# Shaping an antibody Fv against exos-1

The target is the exosome complex component CSL4 homolog (exos-1) from Caenorhabditis elegans.

Target sequence: MLAETLVAPGDKVLDAIGEYRMGKGLYEANRRIFASVAGFVNVYGFRDKSDNLVQVIEVRRSEDQLDNELLPFHGAIVTAKVMAVGLRFAKCDIISIGDKVYKKRFSALLPKKKLRPLEPELSEPFKNFVRPNDYILAKVCEDAEIKDKFVLSIAEDELGVVLCRGRFGEPMQKVDWNTVVSTRTGKTEPRKMAKVPQKCTLPTQSVA

Starting Fv, numbered sequentially along each chain: VH: EVQLVQSGAEVKKPGESLKISCKASGYSFTSYWIGWVRQMPGKGLEWMGIIYPGDSDTNYAGKFKDQVTISADKSISTAYLQWSSLKASDTAMYYCARFYDDYYGYFDLWGQGTLVTVSS VL: DIQMTQSPSSLSASVGDRVTITCRASQSISSYLNWYQQKPGKAPKLLIYAASSLQSGVPSRFSGSGSGTDFTFTISSLQPEDIATYYCQQYYDTPYTFGQGTKVEIK

Co-folded model of the target and the binder:
């Protein structure tokens, strides 16, 4: 619940920095961490040059978010988190557009017919393409039957899964465009993988 | 009244064909998945498969794929389960049931069941 | 396919007893688990969805908990009308498999 919290200057953000690296919009006083600007708390992770997981906490100003916060638009390339996979749709949260992370999440649907460029009658289960907690690179598009939500497509080769975990929460590694392998068990799982390297910013970090 | 009404009990011989029905009323038939659940005598529930009547998209459990056909006729709000050639091992109670929605995979509305007896 | 294993297969308890049934998945299913009640001669009835959410109209003596692979269903005070077979069902991945069932009887 810490991420996405609205704060004002002087508000306490943390009792101690703990495991986080302190990002912008924060200052330390008496071993406590306070917001230096008005904005939203943001937490993100990355691996450094030594392959150590680094978690960063920051406060993003409201006007910085406004300056870079475009609504998802038709044709935009976004990073989204798969929240749930149904039989005809996956629920997704749009997290970022390009390298810019949204302050809030935008709800979106990924229809089964938008998983591949082929005809609408896919013979394969939806789950062979994406699963809950996957992060995907997707294109915002329109659907004649879906009018009140953002609609995503991963049909293009460069779109698809960019980060996923296996059945035990372990990291998965890409084998090819349709297969990942568990770093723990060595067993494979089907996914529609993004074909090319992509830039994405994740608000969530990996913890081994 | 929102309900699923199934066709009556059947007594059949091995090798015969059968098509049992599940008629929906009181809701938009084309907007919800309909599934079939088998219960062999004295045994538990088995998820057989589902159909989305709006476009006839289907999903079968592997053991039932190619053993039965699930279909729907949206003009009369009716789902079907059919066998081309019954076996004695097909003796069971068969329920149709409606999924609440795409994301919460639970059956919120059940038919009364159709007992199928296959004996020589 | 994801296999669901219930324990025990049957139990007998007195009115007022606390009854606990467990369900174990062959892999993590997050919280995508339902519990059904089937009384003799009747169709199943949903009691709990999403592991712990009580369906509307279901008495509060029924509860569920767990996530991942291990789930628990509890009747806090068994009533005579609770004689039934109880099933868990996962909906993480198709086919949405059921557990084997647990028959609950009154002593």

All structures and binding effects here are inferred by computation rather than observed.

## CDR-H3 and the surface around target L87 and R88

The first variant makes VH D57N, VH D102L and VL Y91E in the starting Fv, our initial template. VH D57 grazes target R88, and VL Y91 has no lasting contact. VH D102 lies against target G86 and L87 and hydrogen-bonds to the backbone of L87 and R88. Where these mutations are made, predicted affinity drops steeply. No reliable pose emerges. Leucine cannot make aspartate's side-chain hydrogen bonds, which may contribute.

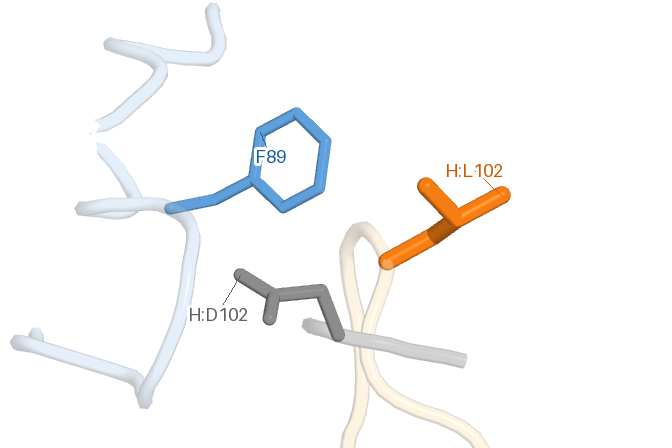
VH D102L near target F89, with the template overlaid on the new pose (old side chain gray, new orange, target blue). Throughout, dashed lines are the polar contacts of just the one model drawn; the discussion ignores those that don't recur across predictions.

The next variant changes two of the same positions, with VH D102N and VL Y91E, and adds VL Y92W, whose tyrosine brushes target P132. Here is what the set does: it leaves predicted affinity about unchanged, so the template stays. The Fv docks differently, however. VH N102 hydrogen-bonds with target R88, E119 and P120, VL E91 forms a salt bridge with target R88, and VL W92 rests on target F89, L109 and I146. Similar outcomes can hide different interfaces.

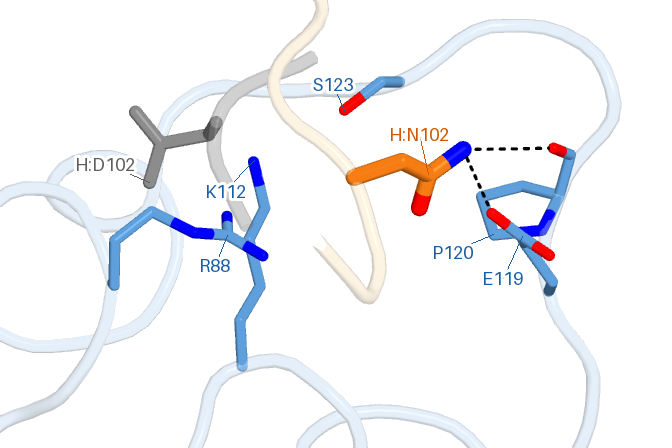
VH D102N among target R88, K112, E119, P120 and S123, with the template overlaid on the new pose.

VH I50V and VH Y52E alter residues that lean on target L87 and R88, respectively. This variant should bind far less avidly than the template. Its placement is uncertain. Glutamate seems a natural partner for arginine, but the lost packing may matter more than the added charge.

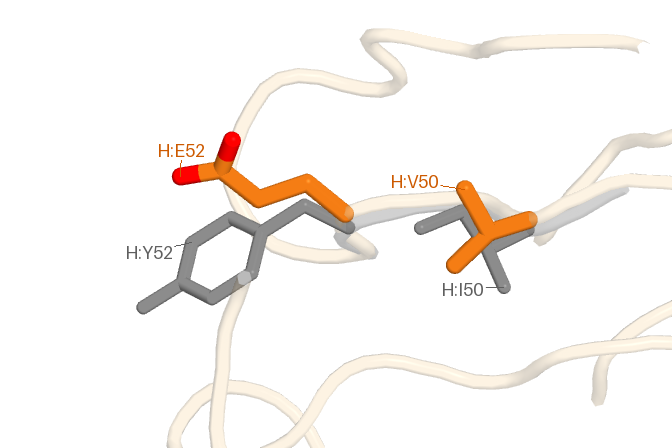
VH Y52E and I50V, with the template overlaid and no target residue near enough to draw.

Now VH S31Y joins VH D102N and VL Y91E. Of the old residues, only VH D102 holds the target steadily, along G86 to R88. The computed verdict: this seems to help binding greatly, and the variant becomes the template. In a shifted pose, VL E91 forms a salt bridge with target K91, VH Y103 hydrogen-bonds to target K91 and D93, and VH D101 meets target F89. VH N102 makes only glancing contacts, and VH Y31 no steady ones. The polar network at target K91 plausibly explains the gain, though the same VH D102N and VL Y91E brought none alongside VL Y92W.

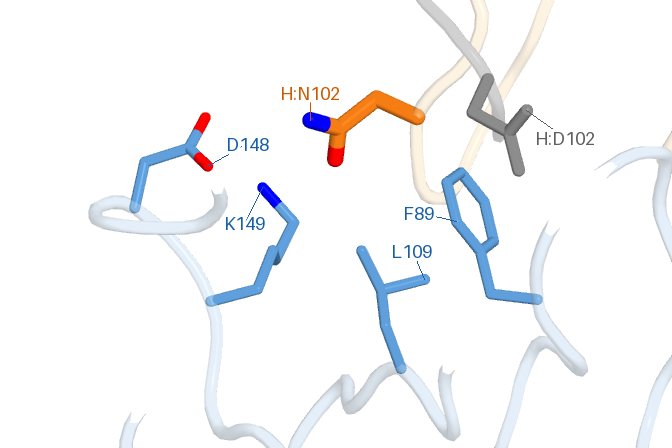
VH D102N beside target F89, L109, D148 and K149, with the previous template overlaid.

## The loops surrounding target K91

VH D57W, VH Y100N and VL Y92L come next. In the template, VH D57 forms a salt bridge with target R88, VH Y100 skims target D148, and VL Y92 covers target A84 and P132. With these mutations, modelled affinity falls sharply. The complex is too uncertain to read, but giving up a charge pair and two aromatic rings is a plausible cost.

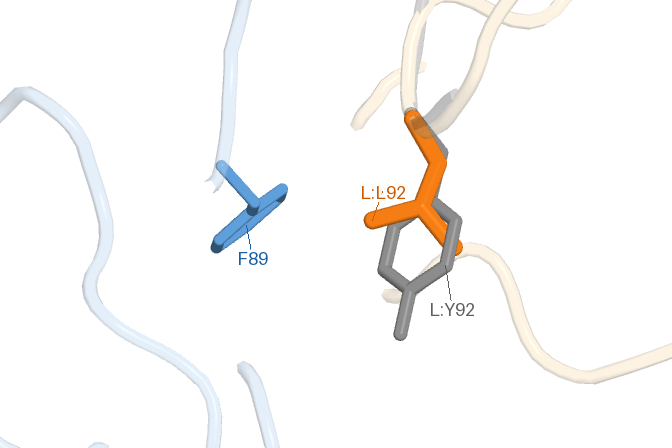
VL Y92L near target F89, with the template overlaid.

Another variant combines VH Y52Q, N102W and Y104D. VH Y52 lies against target R88, VH N102 lightly meets target F89, K91, L109, D148 and K149, and VH Y104 grazes target K91. The predicted effect is much lower affinity. No dependable pose is found. Tryptophan may crowd its surroundings, and VH Y52 again loses its ring, but neither effect is isolated.

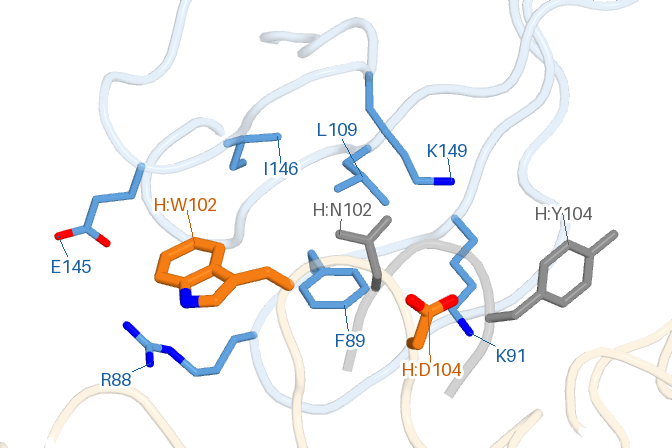
VH N102W and Y104D with target R88, F89, K91, L109, E145, I146 and K149.

Consider VH Y31S, VH G105S and VL S30Y. VH Y31 has no steady partner, VH G105 just reaches target K91, and VL S30 just reaches target M83. This Fv is expected to bind far less avidly than the template. It cannot be placed with confidence, and those faint original contacts do not explain the loss.

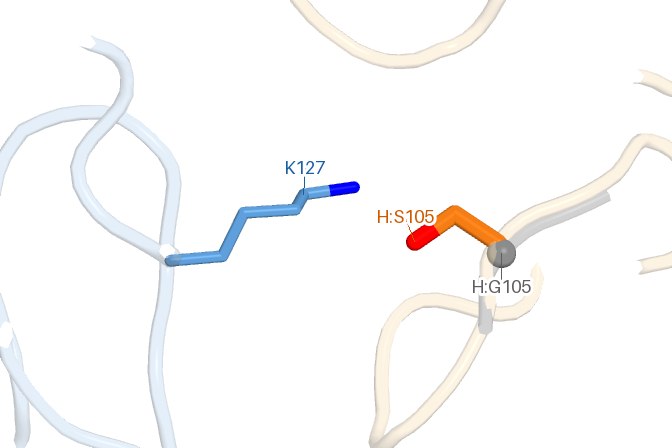
VH G105S near target K127, with the template overlaid.

VH Y31S and G105S return, this time with VL T94Y, whose threonine brushes target L87. The prediction: the combination seems to matter little for binding, and the template stays. VH S105 hydrogen-bonds to target K91, and VL Y94 settles against target L87. Perhaps offsetting this, VH F99 leaves target L87 and VH Y103 loses its backbone bond to target K91. Since both VH mutations are tolerated here, suspicion for the preceding loss falls on VL S30Y.

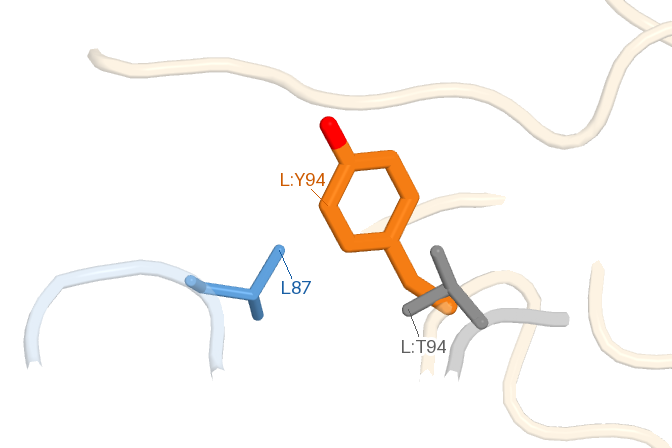
VL T94Y beside target L87.

VH Y31S is next combined with VH Y100T and VL S30D, the latter two at light contacts with target D148 and M83, respectively. Where these are made, predicted affinity plunges. No trustworthy pose shows why. VH Y100 and VL S30 have each now been replaced in two large losses, so they may support loop shape or fit more than their contacts suggest.

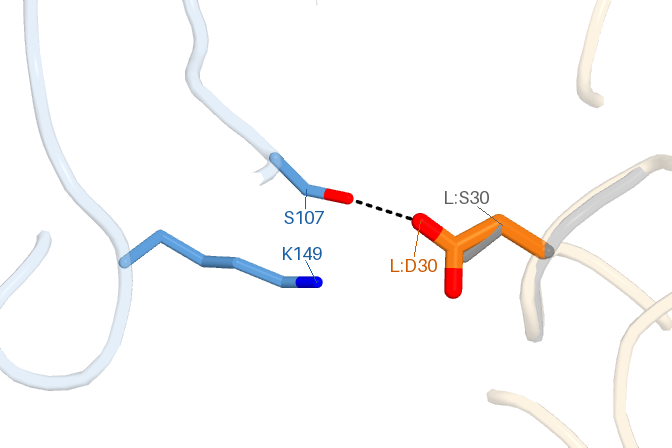
VL S30D near target S107 and K149, with the template overlaid.

A broader variant carries VH Y31S, G105S and L109Y with VL S28D and D93E. VH G105 grazes target K91, and the others have no regular contact. Here is what these mutations do: they raise predicted affinity, and all enter the template. VH S105 hydrogen-bonds to target K91, as does the backbone of VH N102. A small hydroxyl suits a lysine partner, but the serine's bond also appeared without a net gain. The other mutated residues still lack steady contacts and may act indirectly, through loop shape or overall charge.

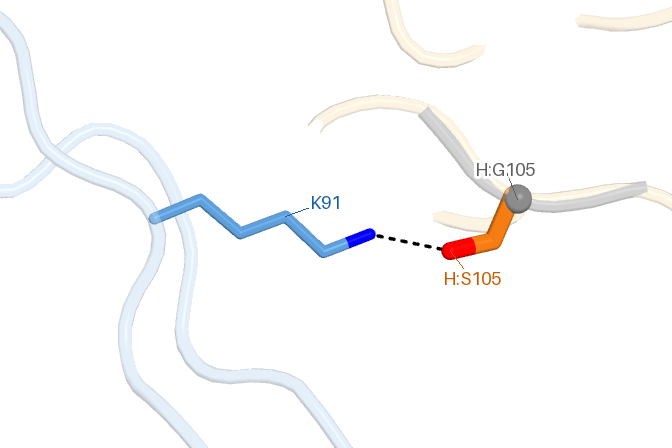
VH G105S beside target K91.

Next come VH I50H, N102G and S105Q with VL Y32V and E91W. VH I50 touches target L87. The rest all engage target K91: VH N102 and S105 by hydrogen bonds, VL E91 by a salt bridge, and VL Y32 by packing that extends to target M83 and A84. The variant should bind much less avidly than the template. Its pose is unresolved. Dismantling the lysine's surroundings is a likely cause, though no single mutation can be blamed.

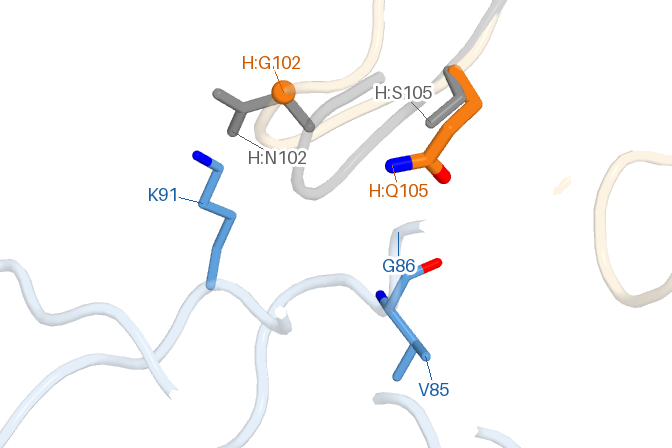
VH N102G and S105Q near target V85, G86 and K91, with the template overlaid.

## Target M83 to F89 and the CDR-H2 edge

VH D101E lengthens a residue resting on target F89, while VL Y96F removes the hydroxyl from a ring against target L87. The modelled verdict: the pair seems to make little difference to binding, and is not kept. VH E101 reaches the backbone of target L87, R88 and F89 with hydrogen bonds, but VH N102 loses its backbone bond to target K91, possibly an even trade. VL F96 still meets target L87, suggesting that the ring suffices.

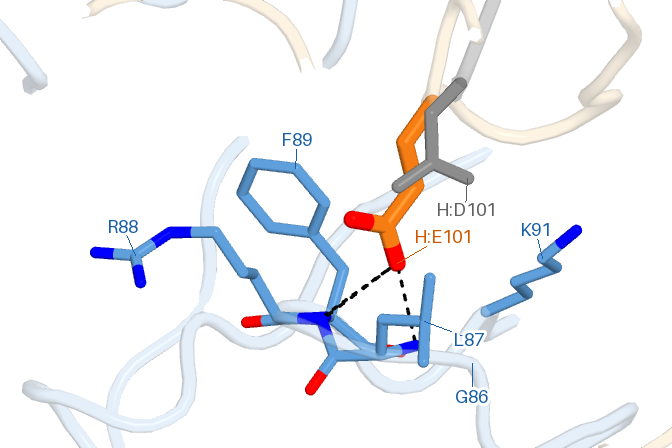
VH D101E with target G86, L87, R88, F89 and K91.

Among VH G35N, G54R and N59R, only the last replaces a steady contact, with target L87. With these mutations, computed affinity falls a long way. The pose shifts, placing VH R54 near target R88 and VH R59 near target K112, while VH N35 finds no partner. VH F99, D101 and N102 lose contacts with target L87, F89 and K91, respectively. Repulsion between positive charges is a reasonable explanation.

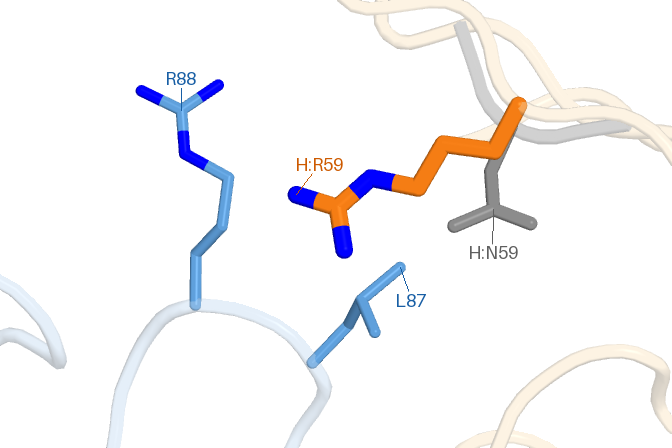
VH N59R near target L87 and R88, with the template overlaid.

VH G54R, at that same contact-free glycine, is now paired with VL Y32W, whose tyrosine spans target M83, A84 and K91. This pair lowers predicted affinity. Here VH R54 forms a salt bridge with target E145, and VL W32 keeps the tyrosine's partners, but VH N102 loses its backbone bond to target K91. The contacts do not clearly explain the decline, though the larger ring may fit less well.

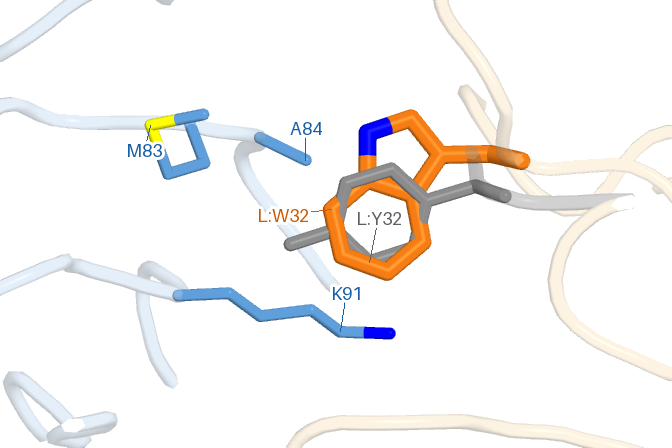
VL Y32W against target M83, A84 and K91.

VH G54R also appears with VH D55E, D57E and D101E and VL Y32F. VH D55 and D57 form salt bridges with target R88, VH D101 touches target F89, and VL Y32 covers target M83, A84 and K91. This variant should bind slightly more avidly than the template, and replaces it. VH R54 pairs with target E145, VH E101 bonds to the backbone of target L87 and R88, and VL F32 preserves the ring's contacts. Both salt bridges to target R88 disappear, as does the backbone bond from VH N102 to target K91, so gains and losses may nearly cancel.

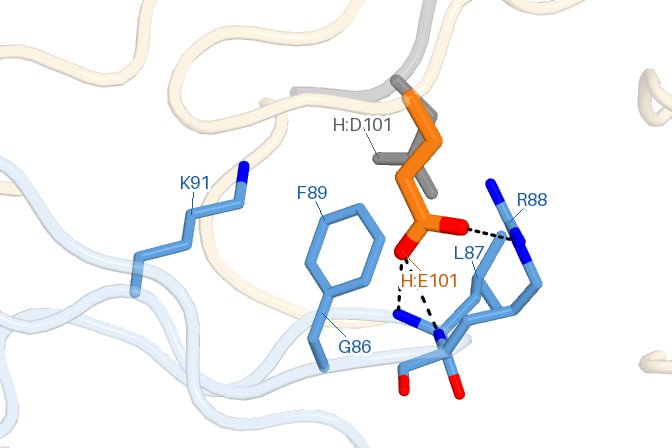
VH D101E in this variant, alongside target G86, L87, R88, F89 and K91.

## The interface as a whole

That last template is the best design overall, with a confidently modelled interface and far stronger predicted binding than the start. It carries VH G54R, D55E, D57E, D101E, D102N, G105S and L109Y, and VL S28D, Y32F, Y91E and D93E.

Final Fv: VH: EVQLVQSGAEVKKPGESLKISCKASGYSFTSYWIGWVRQMPGKGLEWMGIIYPRESETNYAGKFKDQVTISADKSISTAYLQWSSLKASDTAMYYCARFYENYYSYFDYWGQGTLVTVSS VL: DIQMTQSPSSLSASVGDRVTITCRASQDISSFLNWYQQKPGKAPKLLIYAASSLQSGVPSRFSGSGSGTDFTFTISSLQPEDIATYYCQQEYETPYTFGQGTKVEIK

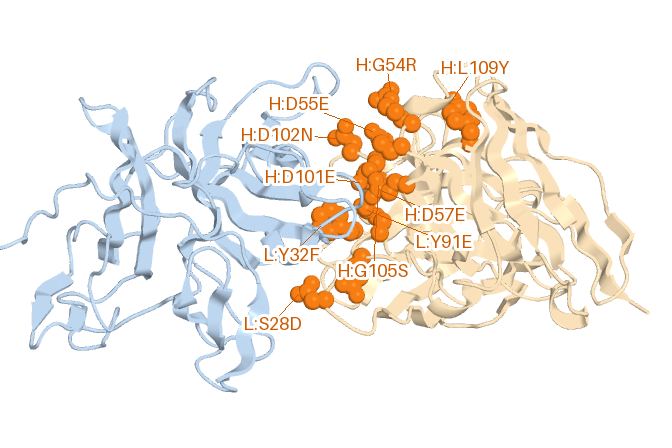
The final complex, with the target pale blue, the Fv pale orange and side chains that differ from the start as orange spheres.

The predictions favor surrounding target K91 with an acid at VL 91, a small hydroxyl at VH 105 and a single aromatic ring at VL 32. VH Y103 lies along that lysine and bonds to target D93, while a modest polar residue, VH N102, reaches target D148. Nearby, VL Y92 covers target A84 and P132.

Around target L87, they favor a hydrophobic cradle of VH W33, I50 and F99 with VL Y96, plus the ring of VH Y52 against target R88. Glutamate at VH 101 can reach this loop's backbone, and arginine at VH 54 can reach target E145, though neither is shown to help alone.

The predictions argue against adding positive charge near target R88 and K112, placing bulky hydrophobic residues at VH 102, stripping the rings from VH Y52 or Y100, and replacing VL S30. Because every variant combines mutations, these preferences remain inferences about residues working together.